The target is a bacterial SH3b domain-containing protein.

Target sequence: MNLRTGPGIKYKVKWEYGSGFPLLILKKKGKWAQVKDFEGDTGWVYRKLLVDKPMMIVKVNKNRKNKINIRNRPGTDSKIIGKAYYGVVFATVQQKSGWVEVRHESGLQGWIKRSLLWGY

Starting minibinder: MSFEEKAERILERLGKFLERKVREGEMSKEEAFERMQRAKRYLAKLAKSSSEEAQELYKEIFQLFFLPKKRPR

Predicted starting complex, target first:
Amino acid sequence: MNLRTGPGIKYKVKWEYGSGFPLLILKKKGKWAQVKDFEGDTGWVYRKLLVDKPMMIVKVNKNRKNKINIRNRPGTDSKIIGKAYYGVVFATVQQKSGWVEVRHESGLQGWIKRSLLWGY
Amino acid sequence: MSFEEKAERILERLGKFLERKVREGEMSKEEAFERMQRAKRYLAKLAKSSSEEAQELYKEIFQLFFLPKKRPR
């Protein structure tokens, strides 16, 4: 999915997004939508490429090797079952009291602190 | 439940996932090959691992599914 400087194929492409990348729709113009991403970048995408599916992205630890924890249950006393770095994308399964249950394309499913994620 | 069965299943899933990402243009063939080679090394280590070491190795194997989703053009 290309993020463009304007609403049309003639406009320069700034970024390319992989499948499931979460975007906030700001406004719509014809076949195009103006969107904002988790890093604050704005631009235009072709509306037919947008899917109405809740998704989350890890918004912390940019430019660091630090990873966030994925847990088997909500809570900081639960078992860590995986780790994720900045910019990893998940499908949202459900949300509970500051925790998000997520599922990755790998089949990994677990809970992440909501404050570490961007999306819904 | 057996380590060997789980490892073979996750290696098969990783192979299908990486092939799809190459086909979709989200990963190079070279990167996919490198990730498969790392997965095979983790598999070899699992055969000699305690249950605690195996849990850490499974976490490392799942890292091989993670890829960047925002690229400059």

Nothing was measured in a lab: every structure and every effect described here is a computed prediction.

The first mutant, F66H, was expected to reduce affinity. Phe66, in the loop after the binder's third helix, had nestled against the target's Ala84, Tyr85, Val88 and His104, with a backbone hydrogen bond to Tyr85. Histidine kept only the Ala84 and Val88 contacts, suggesting that a smaller, more polar ring suited this largely nonpolar patch less well.

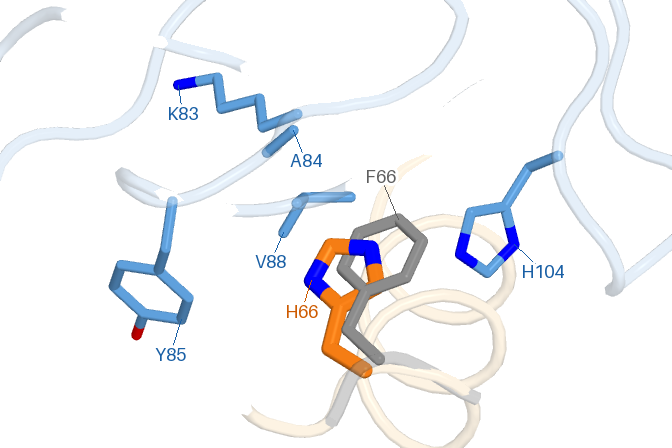
F66H, with the old side chain in gray, the new one in orange, and target residues including Ala84, Tyr85, Val88 and His104 in blue. Only one of the repeated predictions is pictured each time, with dashes for its possible hydrogen bonds; the discussion ignores those that don't recur across predictions.

F66I/L67R was expected to reduce affinity sharply relative to the starting design. The binder's Leu67 had only grazed target Tyr85, while its loop neighbor Phe66 was well packed. The mutant could not be placed reliably on the target, leaving the roles of the branched isoleucine and the added charge unresolved.

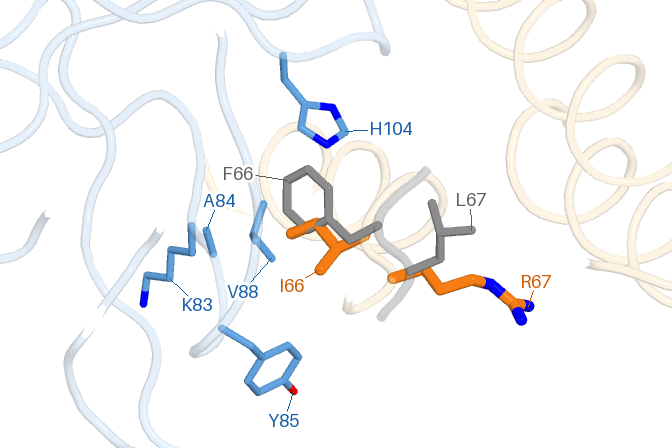
F66I/L67R beside the target's Ala84, Tyr85, Val88 and His104.

A large reduction in affinity was also predicted for F17H/F66A. It removed two phenyl rings from the binder, including that of Phe17 in the first helix, which had rested on target Glu105. Lost packing is a plausible cause, but no dependable complex emerged to confirm it.

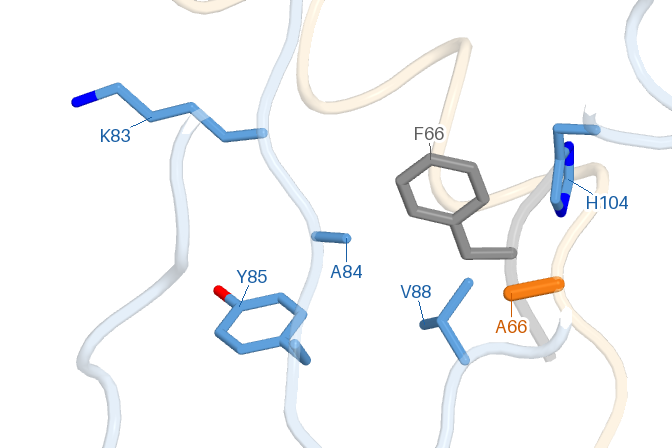
F66A with the target's Ala84, Tyr85, Val88 and His104.

With K21R/F66Y, affinity was expected to fall. In the binder's first helix, Arg21 preserved lysine's salt bridge to target Glu105 but dropped its hydrogen bond to Ser19. Tyr66, just a hydroxyl larger than phenylalanine, packed only against target Val88. Either loss could have mattered.

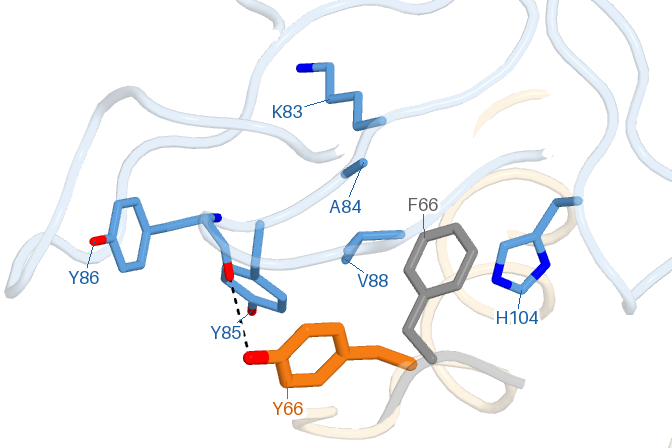
F66Y among the target's Ala84, Tyr85, Val88 and His104.

F62M/F66M was expected to enhance affinity, and it replaced the starting sequence as the working design. Phe62, in the third helix, had brushed target Ser106, whereas Met62 made no lasting contact. Met66 lay against target Val88 and His104. Further along, binder Lys69 gained a backbone hydrogen bond with target Gly87, and binder Lys70 gained packing against Glu39. Flexible methionines may have let this stretch settle better, though neither mutation can be credited alone.

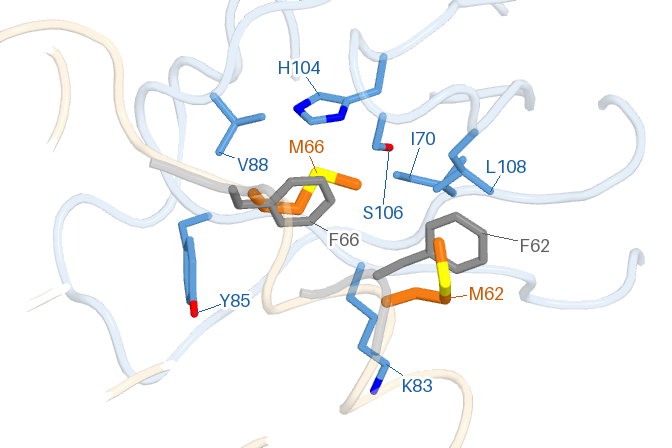
F62M/F66M near the target's Val88, His104 and Ser106.

K70L/R71K, in the binder's short strand, was predicted to reduce affinity greatly. Lys70 had lain against the target's Trp15, Tyr17 and Phe21 while forming salt bridges with Asp37, Glu39 and Asp41. Such an aromatic, acidic site suits a long side chain with a positive tip, which leucine lacks. Arg71 had paired with target Glu16 through both backbone and charge. The mutant gave no trustworthy arrangement, but K70L was chemically the more drastic change.

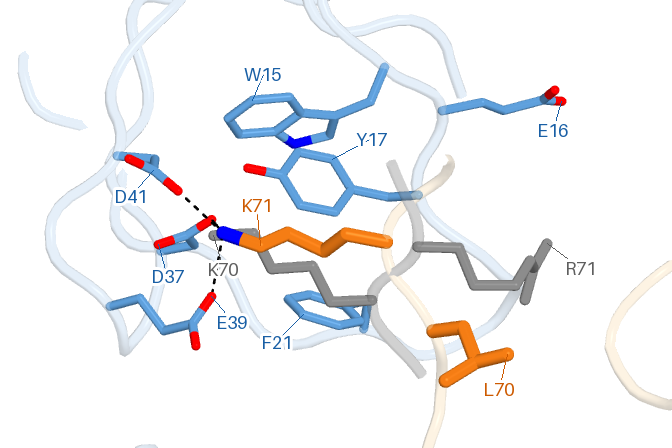
K70L/R71K with the target's Trp15, Glu16, Tyr17, Phe21, Asp37, Glu39 and Asp41.

The single mutation K59I was expected to enhance affinity and joined the working design. From the third helix, Lys59 had touched target Ile80 and hydrogen-bonded to its backbone. Isoleucine spread its packing across Ile80, Ile81, Gly82 and Lys83, while binder Gln55 took over the hydrogen bond. The binder thus appeared to gain nonpolar contact without leaving that backbone group unpaired.

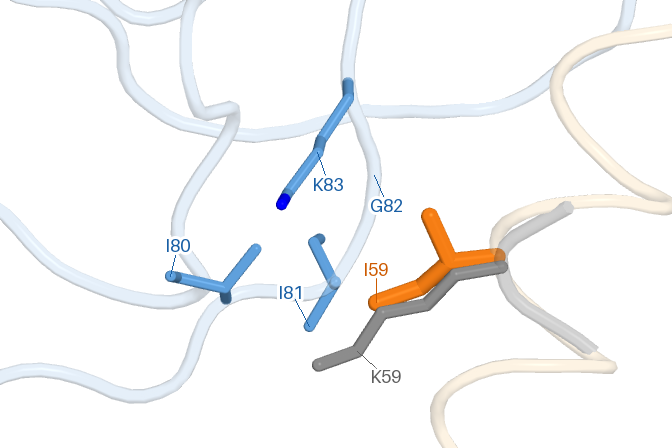
K59I alongside the target's Ile80, Ile81, Gly82 and Lys83.

For Q63E/R71F, the prediction was enhanced affinity, and both mutations were carried forward. In the third helix, Glu63 turned glutamine's hydrogen bond with target Lys67 into a salt bridge. Phe71 traded arginine's salt bridge with target Glu16 for packing and retained the backbone pairing, while binder Met66 lost a contact with Ala84. The new charge pair, the ring or both could explain the gain.

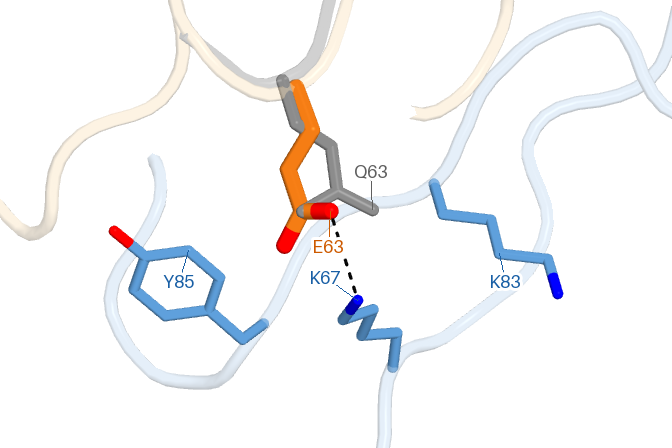
Q63E with the target's Lys67, Lys83 and Tyr85.

K69G/P72R was expected to reduce affinity. The binder's loop residue Lys69 had packed against target Gly18, Phe21 and Val89, hydrogen-bonded to Ser19 and formed a salt bridge with Glu105. Glycine retained only the backbone bonds to Gly18 and Gly87, and binder Phe17 and Glu26 lost contacts too. Arg72 leaned on target Trp15 as proline had, making the missing lysine the likelier cause.

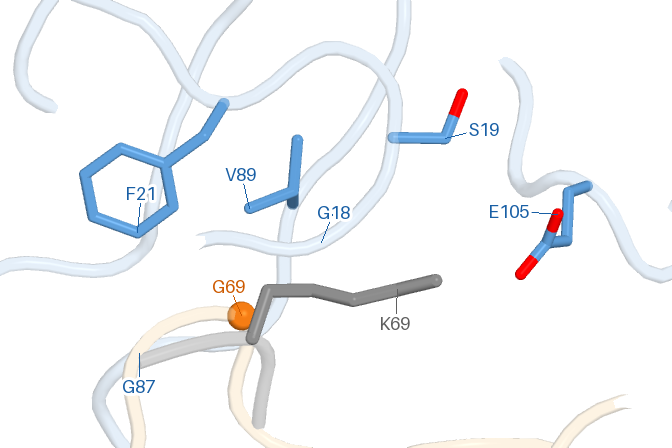
K69G amid the target's Gly18, Ser19, Phe21, Val89 and Glu105.

Affinity was expected to drop steeply with F17N/F65E. Binder Phe17 had covered target Glu105 and Ser106, and Phe65, in the third helix, had also met Ser106. Asn17 made no persistent contact, Glu65 only skimmed the surface, and binder Glu26 let go of target Gly18 and Ser19. Polar side chains seemed poor substitutes for this pair of rings, although their separate effects are unknown.

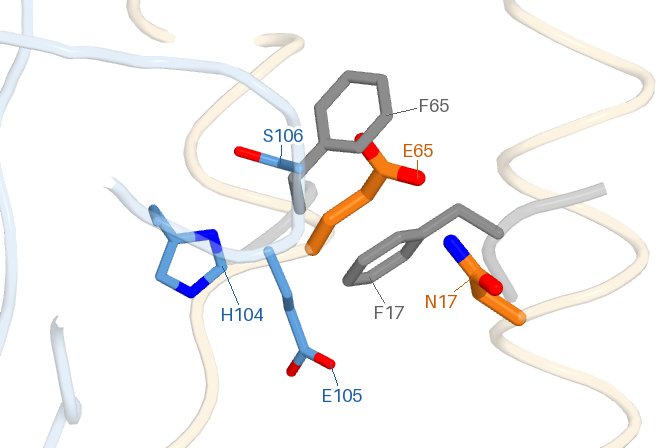
F17N/F65E beside the target's His104, Glu105 and Ser106.

L67I/K69G was predicted to reduce affinity. Binder position 67 stayed at the fringe of the interface with either side chain. Gly69 again preserved the backbone bonds while giving up lysine's packing and salt bridge, and neighboring Pro68 lost contact with target Gly87.

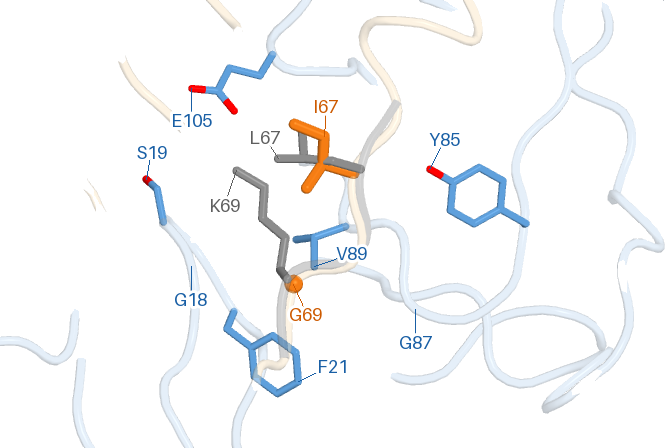
L67I/K69G with the target's Phe21, Tyr85, Gly87, Val89 and Glu105.

E63R/R73K was expected to reduce affinity substantially. Arg63 lost glutamate's salt bridge to target Lys67 and lay against Lys83, while binder Gln55 lost its bond to Ile80. At the binder's tip, Lys73 gave up a hydrogen bond to target Asn2 but gained a backbone bond with Lys14 and a salt bridge with Glu16. Placing a positive charge near two target lysines at position 63 is the more obvious suspect, though it was not tested alone.

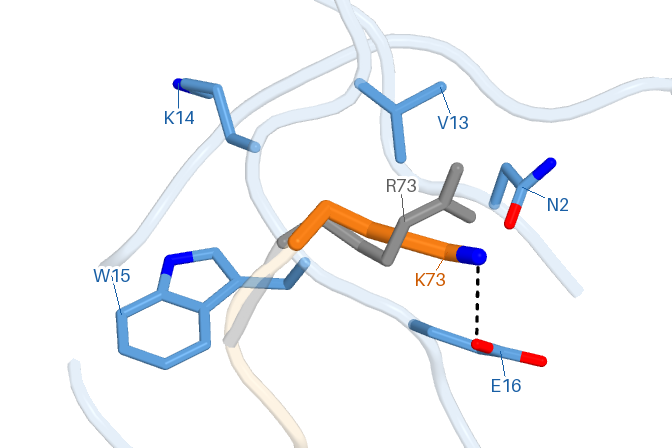
R73K near the target's Asn2, Val13, Lys14 and Glu16.

On its own, P72R was expected to leave affinity about the same, and the working design kept proline. Both residues packed against target Trp15, so this strand position appeared tolerant of quite different side chains.

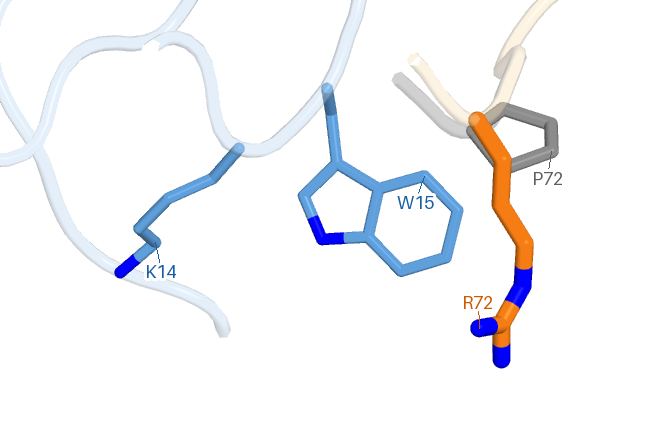
P72R beside the target's Lys14 and Trp15.

K69G alone was expected to reduce affinity greatly. The backbone bonds survived once more, but the contacts with target Ser19, Phe21, Val89 and Glu105 vanished, and binder Glu26 lost its hold on Gly18 and Ser19. This isolated the value of the lysine, although glycine's added flexibility may also have hurt. The contacts do not explain why the two double mutants containing K69G suffered less.

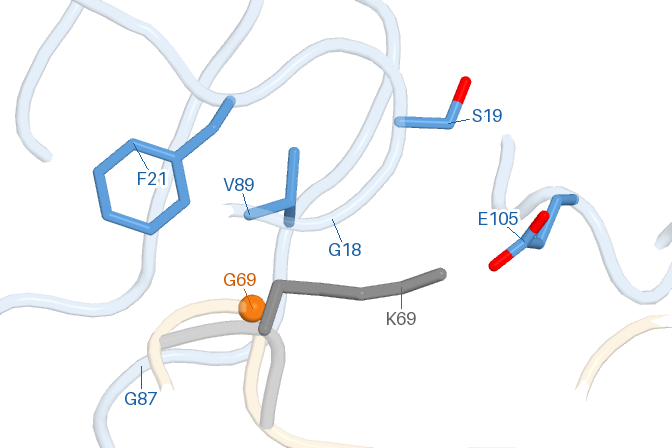
K69G with the target's Gly18, Ser19, Phe21, Gly87, Val89 and Glu105.

E63P/M66S brought a large predicted reduction in affinity, with no reliable placement of the binder. Glu63 had paired with target Lys67. Met66 had packed against Val88 and His104 and, in this working design, made a backbone bond to Tyr85. Proline could have disrupted the third helix, and serine offers little nonpolar surface.

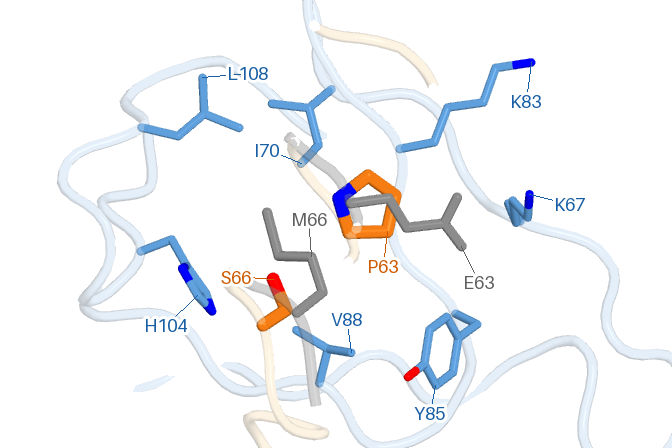
E63P/M66S overlaid on the earlier design's pose, with the target's Lys67, Tyr85, Val88 and His104.

Little change in affinity was expected from E60D, and it was not adopted. Glu60, in the third helix, had scarcely reached target Lys67, and the shorter aspartate made no consistent contact. Binder Phe17 also slipped off target Ser106, apparently at little cost.

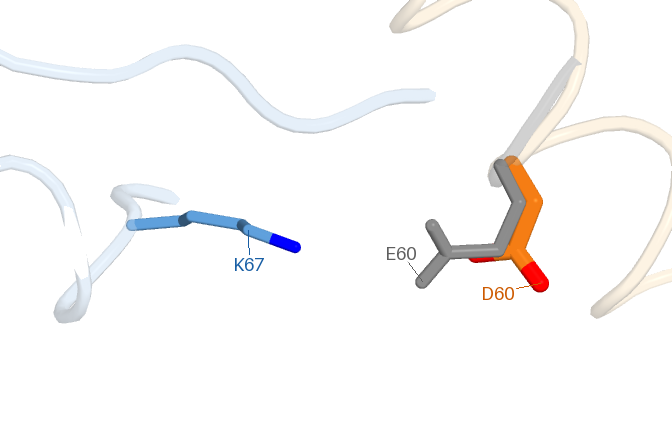
E60D and the target's Lys67.

K69I/K70D was expected to reduce affinity severely. Both binder lysines had combined packing with salt bridges, and the mutant yielded no credible complex. Isoleucine cannot pair with target Glu105, and aspartate would presumably be repelled by Asp37, Glu39 and Asp41.

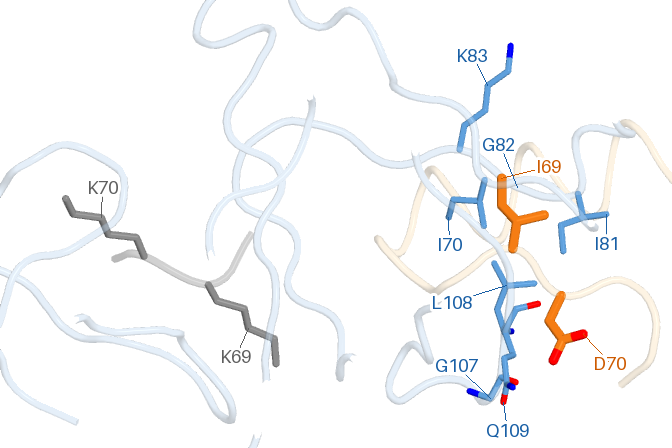
K69I/K70D overlaid on the earlier design's pose, with target residues including Ile70, Ile81, Lys83 and Leu108.

For M66P/K69R, predicted affinity fell a long way, and the binding arrangement was too uncertain to interpret. Proline may have constrained the loop where Met66 had met target Tyr85, Val88 and His104. Arginine kept the charge at position 69, but its broader head might have fitted poorly by target Phe21 and Val89.

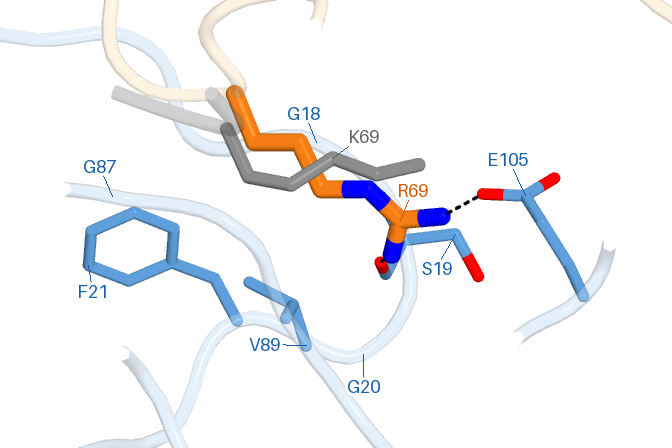
K69R among the target's Ser19, Phe21, Val89 and Glu105.

E26Y/M66E was expected to reduce affinity strongly. Glu26, in a binder loop, had touched target Gly18 and hydrogen-bonded to Ser19, despite sitting near the like-charged Glu105. Tyrosine may have disturbed those bonds, while Glu66 would bring a charge to a largely nonpolar patch. No convincing complex was available to separate these possibilities.

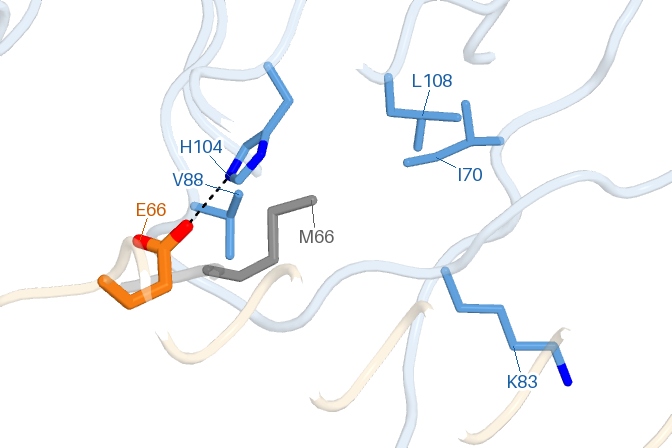
M66E near the target's Ile70, Val88, His104 and Leu108.

The best design overall carried K59I/F62M/Q63E/F66M/R71F. It had a confidently modelled interface and was expected to have far higher affinity than the starting binder.

Final sequence: MSFEEKAERILERLGKFLERKVREGEMSKEEAFERMQRAKRYLAKLAKSSSEEAQELYIEIMELFMLPKKFPR

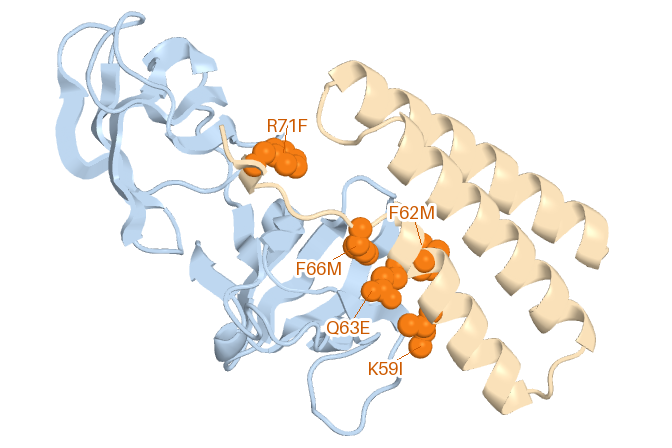
The final complex, with the target in pale blue, the binder in pale orange and side chains that differ from the start as orange spheres.

Against this target, the predictions favored a binder anchored by two lysines: Lys69 reaching across target Phe21 and Val89 to Glu105, and Lys70 in the aromatic site edged by Asp37, Glu39 and Asp41. Around them, they favored backbone pairing with target Glu16, Gly18 and Gly87, with phenylalanine accepted at binder position 71. They also favored isoleucine at 59 against the target's Ile80 to Lys83 stretch. On evidence mostly from paired mutations, they preferred a nonpolar methionine or phenylalanine at 66 against Val88 and His104, glutamate at 63 facing Lys67, and aromatic rings at 17 and 65 near Ser106.

Binder positions 60 and 72 tolerated the substitutions tried. The predictions argued against removing either anchoring lysine or putting a polar residue at 66 and, less directly, against a very small residue at 66, a positive charge at 63, or proline at either position.